# Minibinder design against a putative adenine-specific methylase

The target was a putative adenine-specific methylase, or possibly one domain of it.

Target sequence: MKNRNLNHKDDWKTPDDLYMQLNEEFNFDFDPCPYMHNVEKWNGLEISWGQRNFVNPPYSRKLKDAFVKKAIYESKKNKLCVLLIPVSTSTILFHDFILPNQKEIRFIRGRVKFEGYNTKNEYVRNKVGMHDSMIIVLK

Starting binder sequence: MEEEIKKEAFKNLEELIKEVEKKTKNKKLVKKMKRKIRKIKEPHGAISEFMYFARILGLEEFFEGAYDIAYEYMKKLEELE

Computed backbone of the complex, before any changes:
């Protein structure tokens, strides 16, 4: 079964294999942005994080920026934070917040090529992925 | 009092884990989940790891229960203030 991503919506989820690989390496004990967002019962910006955190935030600009800044704050408390976010190297977030505080940046090989039905119910494939991803280790 | 509130959250999470065990044939992944969660001392961390394993198992139906446990845990902590 092919990629289910559609042309007009680009909210991406972390691939299960990638999470499991990172979890074997870092042994995460906390995720401030659990799947299926429920901010009324779980607000990752307002609760204390764990010692080894996996952070795959919402990719809207405001929420992504907030979680990156929170992760930097938590890392200064001697906590490991491993972020999975889109590659965007021309931004103030990257140059003024990520670069000065990162211990390691990893660029994930390959881009997601999506397939799916467009708004005319036509099957489209081999679209260039919506973003490249990077892993940022803060410690 | 805070420790009793944490123990209650972990007890409720264990009940969800038992329900997950009934719903899946992937016993290896459930065992890995249980090992991982039992090493986590803070309920939010344990709940977030539970939700990741439930997602991998295709059992997102348990997310609402997990969020309910997290909500009750925070509500009881706030009442200590």
């Amino acid at each position: 079964m092919k990629n289910r991503n559609l042309n007009h919506k680009d909210d991406w989820k972390t691939p299960d294999d990638l999470y499991m690989q990172l979890n074997e390496e870092f042994n995460f004990d906390f995720d401030p942005c659990p799947y299926m967002h429920n901010v009324e019962k779980w607000n990752g910006l307002e609760i204390s994080w764990g010692q080894r955190n996996f952070v795959n935030p919402p990719y809207s600009r405001k929420l992504k920026d907030a979680f990156v800044k929170k992760a930097i704050y938590e890392s200064k408390k001697n906590k490991l934070c491993v972020l999975l976010i889109p590659v965007s190297t021309s931004t103030i977030l990257f140059h003024d917040f990520i670069l000065p505080n990162q211990k390691e940046i990893r660029f994930i090989r390959g881009r997601v090529k999506f397939e799916g039905y467009n708004t005319k119910n036509e099957y489209v494939r081999n679209k260039v992925g919506m973003h490249d991803s990077m892993i940022i280790v803060l410690k | 009092m805070e420790e009793e509130i944490k123990k209650e959250a972990f007890k409720n999470l264990e009940e969800l884990i038992k329900e997950v065990e009934k719903k899946t044939k992937n016993k290896k992944l459930v065992k890995k989940m249980k090992r991982k969660i039992r090493k986590i001392k803070e309920p939010h961390g344990a709940i977030s790891e539970f939700m990741y394993f439930a997602r991998i198992l295709g059992l997102e139906e348990f997310f609402e229960g997990a969020y309910d446990i997290a909500y009750e845990y925070m509500k009881k902590l706030e009442e200590l203030e």

All structures and binding outcomes here were predicted by computer, and none was measured.

## Contacts around the target's Tyr35 and Phe28

Round 1 introduced Ile40Leu and Phe63Gly into the binder. Versus the starting design, the first incumbent, this variant was probably a far weaker binder. Loop residue Ile40 had rested on the target's Asp29, and Phe63, in helix 4, on the target's Tyr35 and Met36. No reliable complex emerged. Glycine removes the ring and favors helices poorly, but the two mutations could not be judged separately.

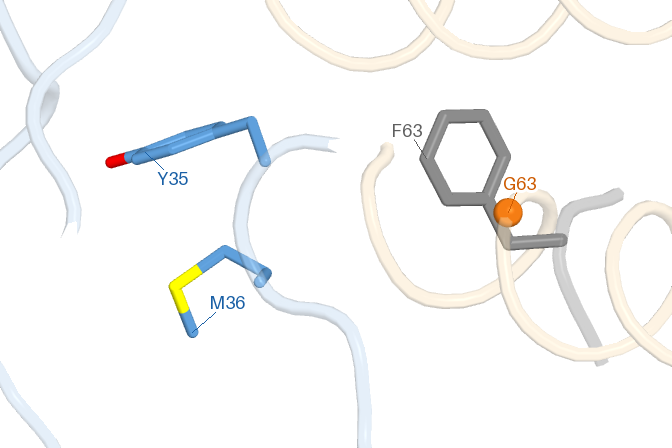
Phe63Gly beside the target's Tyr35 and Met36, with the old side chain in gray, the new in orange and target residues in blue. Each close-up shows one of several predicted models, with close polar atoms joined by dashes; the discussion ignores those that don't recur across predictions.

In round 2, the predicted verdict on Lys36Glu with Gly45Ser was much worse binding. From helix 2, Lys36 had hydrogen-bonded to the target's Asn23 and Phe28 backbone, while Gly45 only grazed the target's Asp29 and Phe30. The variant could not be placed with confidence. Glutamate cannot replace lysine as a hydrogen-bond donor, although serine may also have crowded the site.

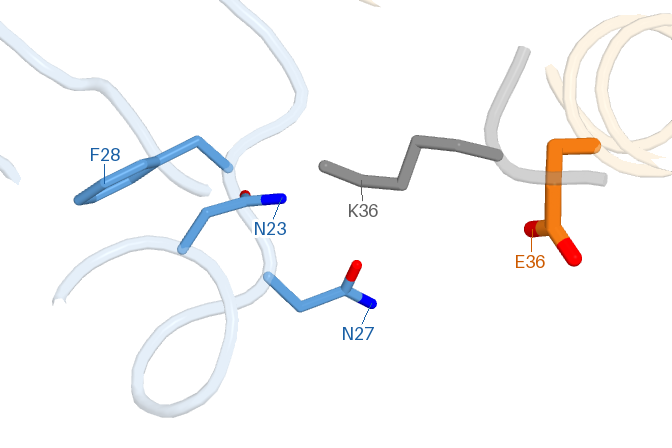
Lys36Glu with the target's Asn23, Asn27 and Phe28.

Round 3 made Phe63Arg alone, and expected affinity was severely compromised. No dependable binding mode was found, suggesting that a flexible, charged side chain could not replace the ring against the target's Tyr35 and Met36.

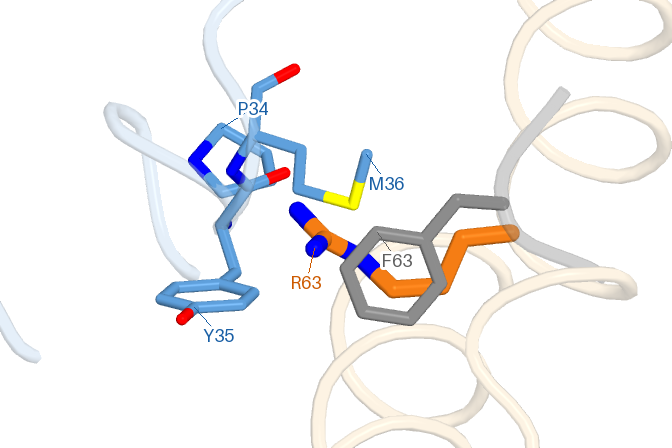
Phe63Arg, overlaid on the incumbent's pose, with the target's Pro34, Tyr35 and Met36.

Round 4 paired Ala46Asp with Glu60Leu, probably giving a far weaker binder than the incumbent. Ala46, in helix 3, had made no persistent target contact, and Glu60, in helix 4, had leaned on the target's Met36. The variant's placement was uncertain, and those contacts did little to explain the loss.

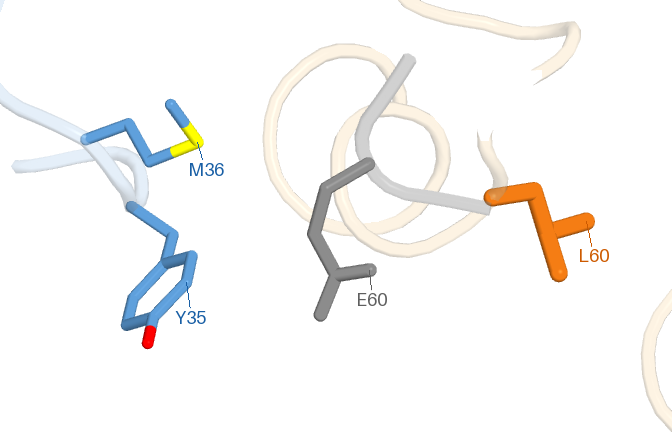
Glu60Leu, overlaid on the incumbent's pose, near the target's Tyr35 and Met36.

## Helices 3 and 4 along the target surface

For Arg55Glu in round 5, modelled binding worsened. Arg55, in helix 3, had formed a salt bridge with the target's Asp16 and packed on its Tyr35, despite lying near its positive Lys13. Glutamate paired with Lys13 instead, but faced the like charge of Asp16 and lost the Tyr35 packing. The original pairing seemed the more valuable.

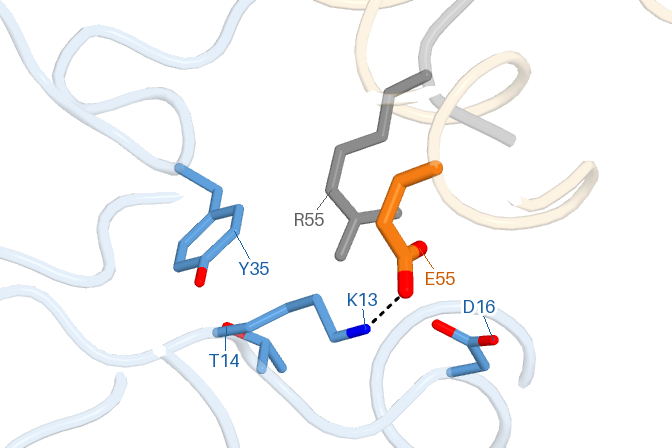
Arg55Glu among the target's Lys13, Thr14, Asp16 and Tyr35.

Round 6 combined Glu49Arg and Tyr67Val, and predicted affinity fell steeply. Glu49, in helix 3, had hydrogen-bonded to the target's Tyr19. Tyr67, in helix 4, had bonded to the target's Tyr35 backbone and covered its Asn38, Lys41 and Trp42. No credible complex remained. Valine's short reach was one possible cause, and the charge reversal another.

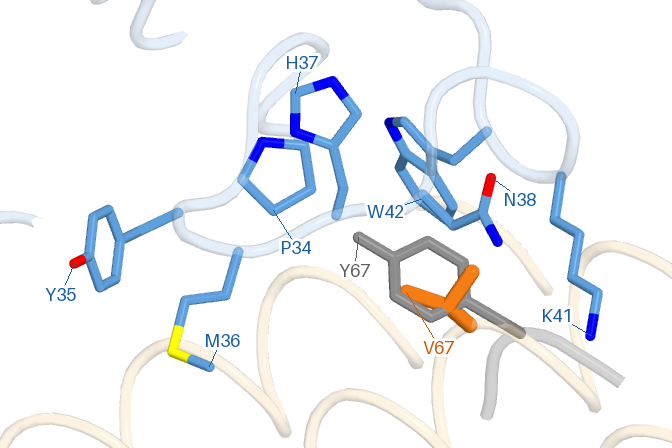
Tyr67Val beside the target's stretch from Pro34 to Trp42.

Round 7's Phe63Glu was probably a much weaker binder than the incumbent, with no trustworthy placement. Both positive and negative replacements had now fared badly, implying that the target's Tyr35 and Met36 favored a nonpolar partner.

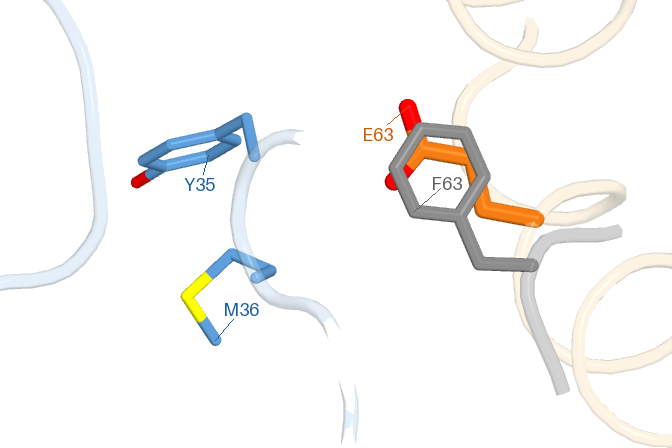
Phe63Glu facing the target's Tyr35 and Met36.

In round 8, Glu49Tyr with Ala70Ser worsened predicted binding. Tyr49 exchanged the hydrogen bond to the target's Tyr19 for packing on that residue and the target's Phe28, Asp29 and Phe30. Ser70, in helix 4, kept alanine's contact with the target's Trp42 and bonded to its Lys41 backbone, while the binder's Glu64 gained a salt bridge to Lys41. These added contacts did not explain the decline, and the starting design remained the incumbent.

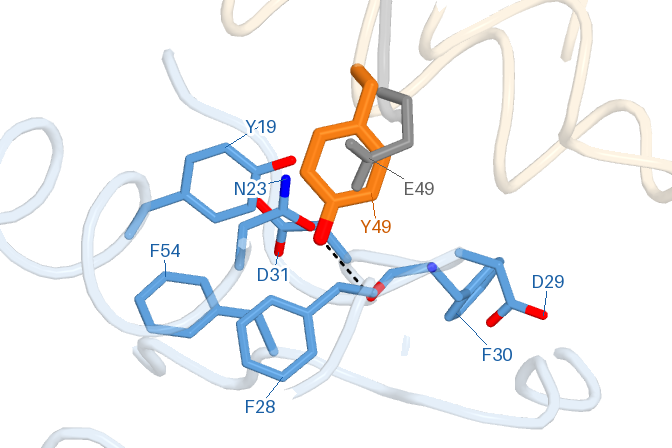
Glu49Tyr with the target's Tyr19, Phe28, Asp29 and Phe30.

Round 9 brought His44Leu and Phe53Tyr, both in helix 3, and expected affinity improved. His44 had packed on the target's Phe30, Trp42 and Ile47; leucine retained the aromatic pair, which plausibly suited its nonpolar surface. Tyr53 brushed the target's Asn23, whereas phenylalanine had made no steady contact. The binder's Glu60 also gained a salt bridge with the target's Arg125. Neither mutation could take sole credit, and both entered the new incumbent.

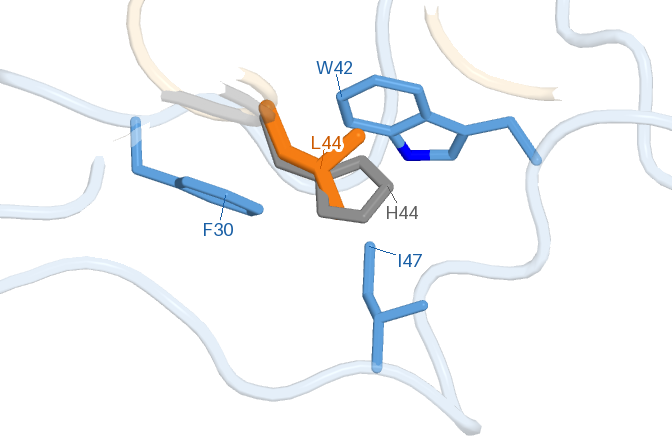
His44Leu against the target's Phe30, Trp42 and Ile47.

Round 10 made Tyr67Glu, probably a weaker binder than this incumbent. Glutamate touched the target's His37 and bonded to its Asn38 backbone, but gave up tyrosine's packing on the target's Pro34, Lys41 and Trp42 and the bond to its Tyr35 backbone. A carboxylate was presumably a poor cover for that partly nonpolar surface.

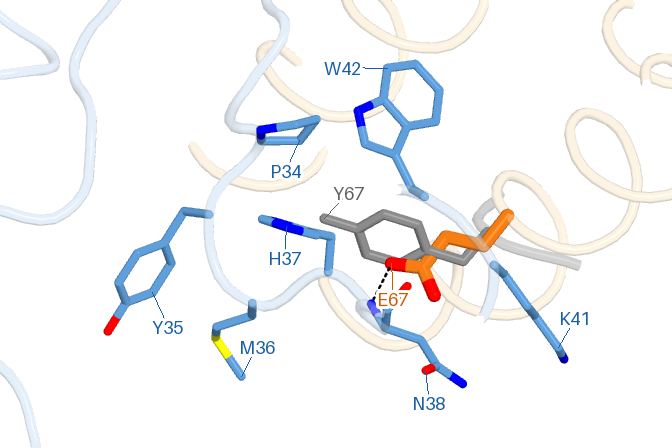
Tyr67Glu near the target's Pro34, His37, Asn38, Lys41 and Trp42.

## The surfaces around the target's Asp31 and Trp42

For Tyr52Lys in round 11, computed binding improved. In the incumbent, this helix 3 tyrosine had bonded to the target's Pro15 backbone and packed on its Tyr19 and Tyr35. Lysine lost the bond but kept the packing, reached the target's Phe54 and formed a salt bridge with its Asp31. A hydrocarbon stem with a positive tip appeared well matched to an acid among aromatic rings. The mutation was carried forward.

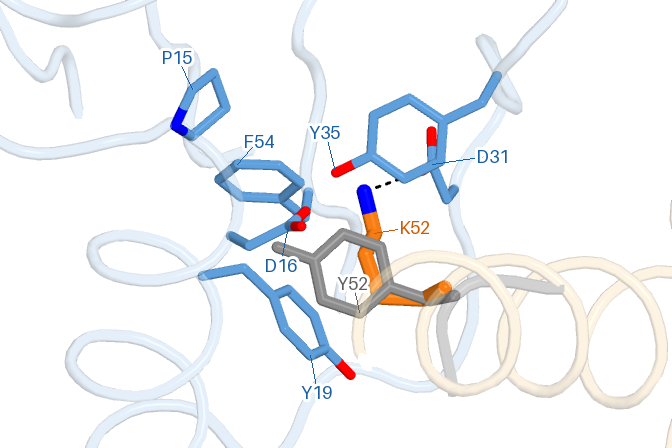
Tyr52Lys with the target's Tyr19, Asp31, Tyr35 and Phe54.

Round 12 followed with Lys52Pro, and predicted affinity dropped sharply. No convincing complex was obtained. Proline could not supply the salt bridge to the target's Asp31 and, lacking a backbone amide hydrogen, probably disrupted helix 3.

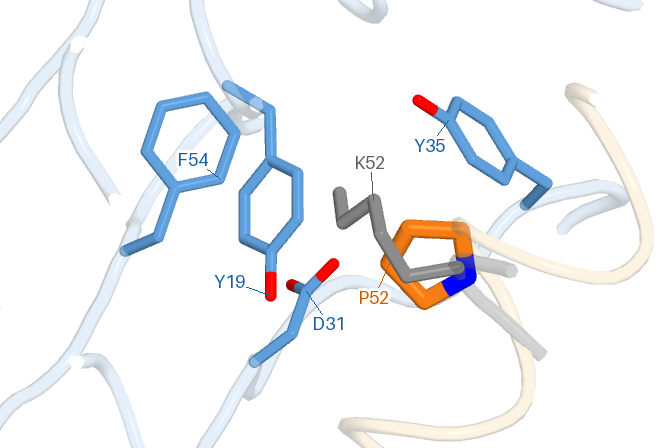
Lys52Pro, overlaid on the incumbent's pose, with the target's Tyr19, Asp31, Tyr35 and Phe54.

Round 13 joined Ile56Tyr to Glu60Trp, giving a variant expected to bind more weakly than the incumbent. Tyr56, in helix 3, kept isoleucine's contacts with the target's Asp16 and Met20 and added a hydrogen bond to its Asp17. Trp60 still touched the target's Met36 but lost the salt bridge to its Arg125. That loss, or the added bulk at either site, may have outweighed the gain.

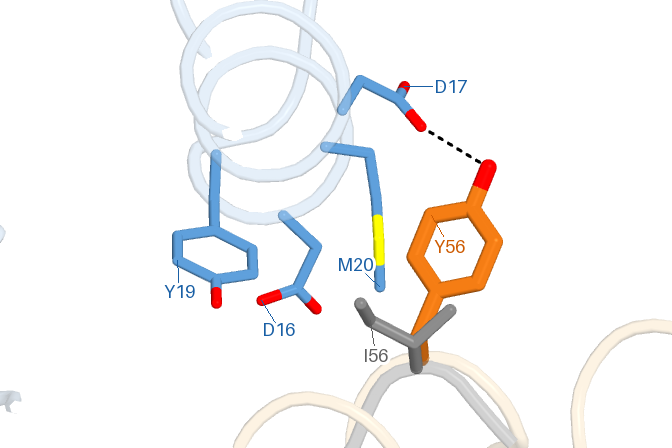
Ile56Tyr beside the target's Asp16, Asp17, Tyr19 and Met20.

In round 14, the modelled verdict on Leu44Val with Tyr67Trp was far poorer binding, without a well-defined complex. Both original residues had packed on the target's Trp42. Valine shortened one contact and tryptophan enlarged the other, so either might have spoiled the fit.

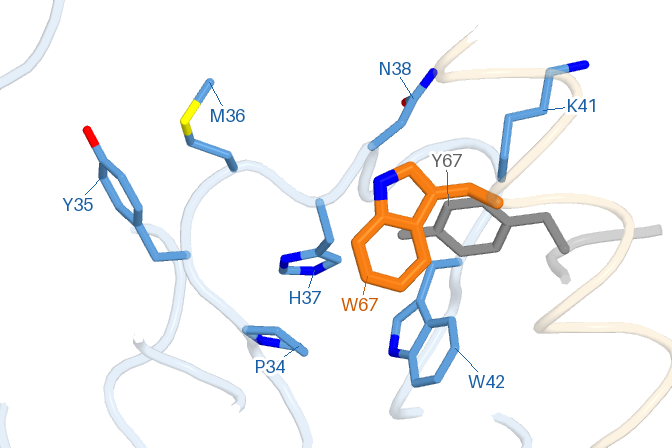
Tyr67Trp with the target's Pro34, Tyr35, Asn38, Lys41 and Trp42.

Round 15 made Ala70Arg, and expected affinity was badly compromised. Alanine's methyl group had sat against the target's Trp42, and the variant found no reliable position. Arginine was probably too large for the space and may also have been repelled by the target's Lys41.

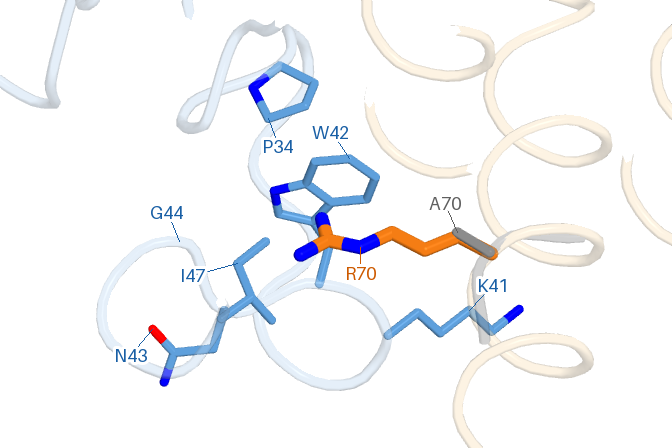
Ala70Arg, overlaid on the incumbent's pose, near the target's Pro34, Lys41 and Trp42.

Round 16's Leu44Trp was probably a far weaker binder than the incumbent. Tryptophan kept leucine's contacts with the target's Phe30 and Trp42 and added its Ile47. Elsewhere, the binder's Tyr67 lost its hold on the target's Pro34, and the binder's Arg55 left the target's Glu115. The larger ring may have nudged the binder out of position, though the contacts hardly accounted for so large a drop.

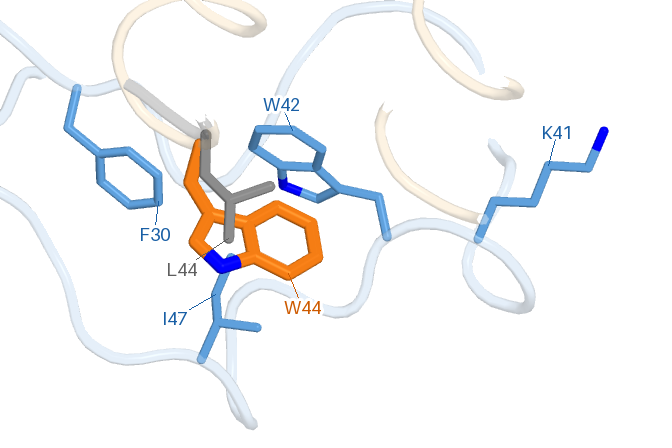
Leu44Trp among the target's Phe30, Lys41, Trp42 and Ile47.

## The target's Tyr19, Lys41 and their neighbors

For Glu49Met with Tyr71His in round 17, predicted binding improved. Glu49 had bonded to the target's Tyr19 while lying against its acidic Asp29. Methionine spread over Tyr19 and the target's stretch from Phe28 to Asp31, and the binder's Tyr53 now bonded to Tyr19. His71, in helix 4, packed on the target's Lys41 as tyrosine had. A neutral, flexible chain may have fitted position 49 better than glutamate or round 8's rigid tyrosine, but neither replacement was tested alone. Both mutations joined the incumbent.

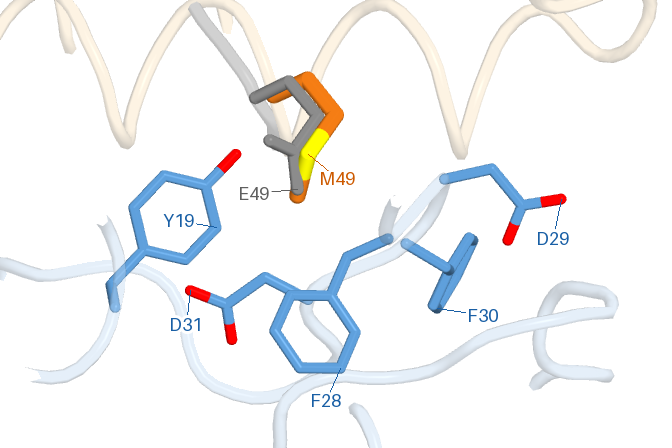
Glu49Met with the target's Tyr19, Phe28, Asp29, Phe30 and Asp31.

Round 18 made Tyr67Met, and expected affinity was essentially unaltered, so the incumbent stayed. Methionine kept the packing on the target's Lys41 and Trp42 but lost tyrosine's backbone hydrogen bonds and its contacts with the target's Pro34 and Asn38. The retained packing, which glutamate had lacked, seemed to matter most, although a new salt bridge from the binder's Lys52 to the target's Asp16 may have compensated.

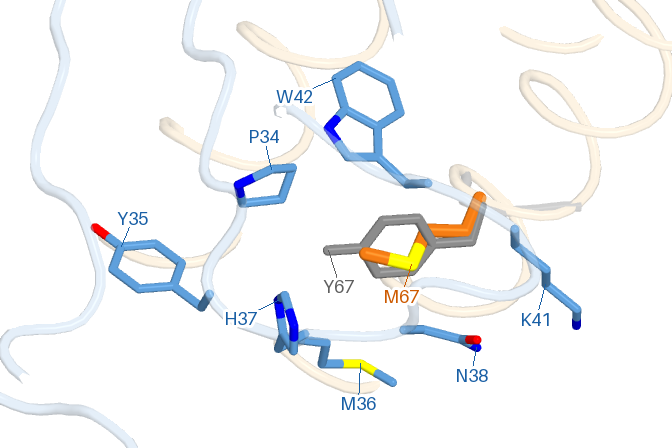
Tyr67Met beside the target's Pro34, Tyr35, Asn38, Lys41 and Trp42.

Round 19 combined Lys36Ile and Leu44Val, probably yielding a weaker binder than the incumbent. Lysine's hydrogen bonds to the target's Asn23, Asn27 and Phe28 backbone gave way to glancing contacts, while valine still packed on the target's Phe30 and Trp42. The lost bonds offered the more visible explanation, but valine's share was unknown.

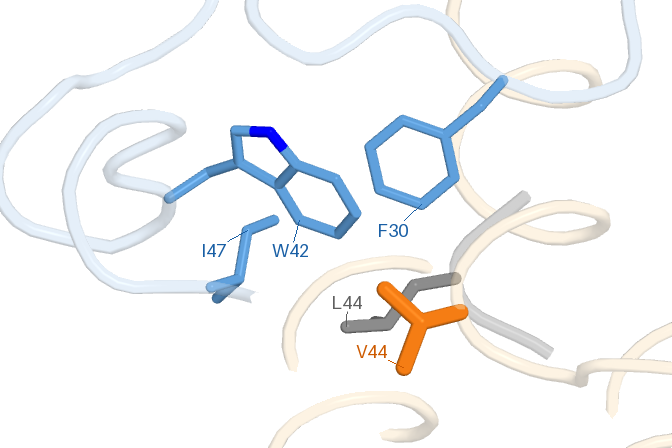
Leu44Val with the target's Phe30, Trp42 and Ile47.

## What the target wanted from a binder

The best design came from round 17 and carried His44Leu, Glu49Met, Tyr52Lys, Phe53Tyr and Tyr71His. It had a confidently modelled interface and was predicted to bind far better than the starting design.

Final binder sequence: MEEEIKKEAFKNLEELIKEVEKKTKNKKLVKKMKRKIRKIKEPLGAISMFMKYARILGLEEFFEGAYDIAHEYMKKLEELE

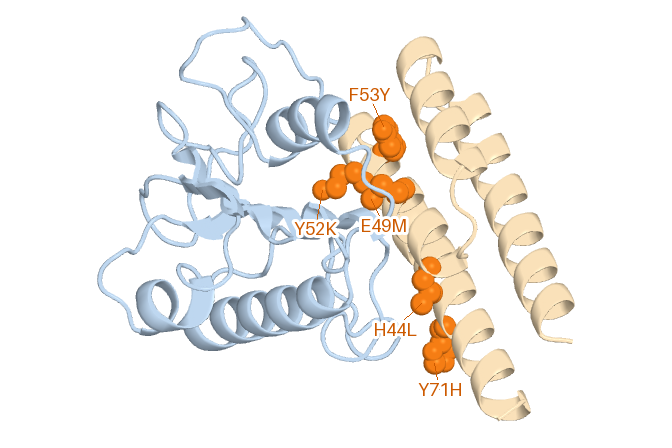
The whole final complex, with the target in pale blue, the binder in pale orange and side chains that differ from the start as orange spheres.

The predictions favored nonpolar side chains of the right size on the target's hydrophobic patches. Binder position 63 suited phenylalanine against the target's Tyr35 and Met36. Around the target's Trp42, the preferred binder residues were leucine at 44, a small alanine at 70, and tyrosine or methionine at 67. Methionine at 49 and tyrosine at 53 lay against the target's Tyr19, although each arrived with another mutation.

The models also favored positive charges opposite the target's acids, with the binder's Lys52 at Asp31 and its Arg55 at Asp16. Less directly, they supported a hydrogen-bond donor at binder position 36 for the target's Asn23, Asn27 and Phe28 backbone.

They disfavored charge at binder position 63, glutamate at 55 or 67, tryptophan at 44, arginine at 70 and proline at 52 within helix 3. Extra contacts alone did not ensure better predicted binding, and matching size and charge to each patch appeared to matter more.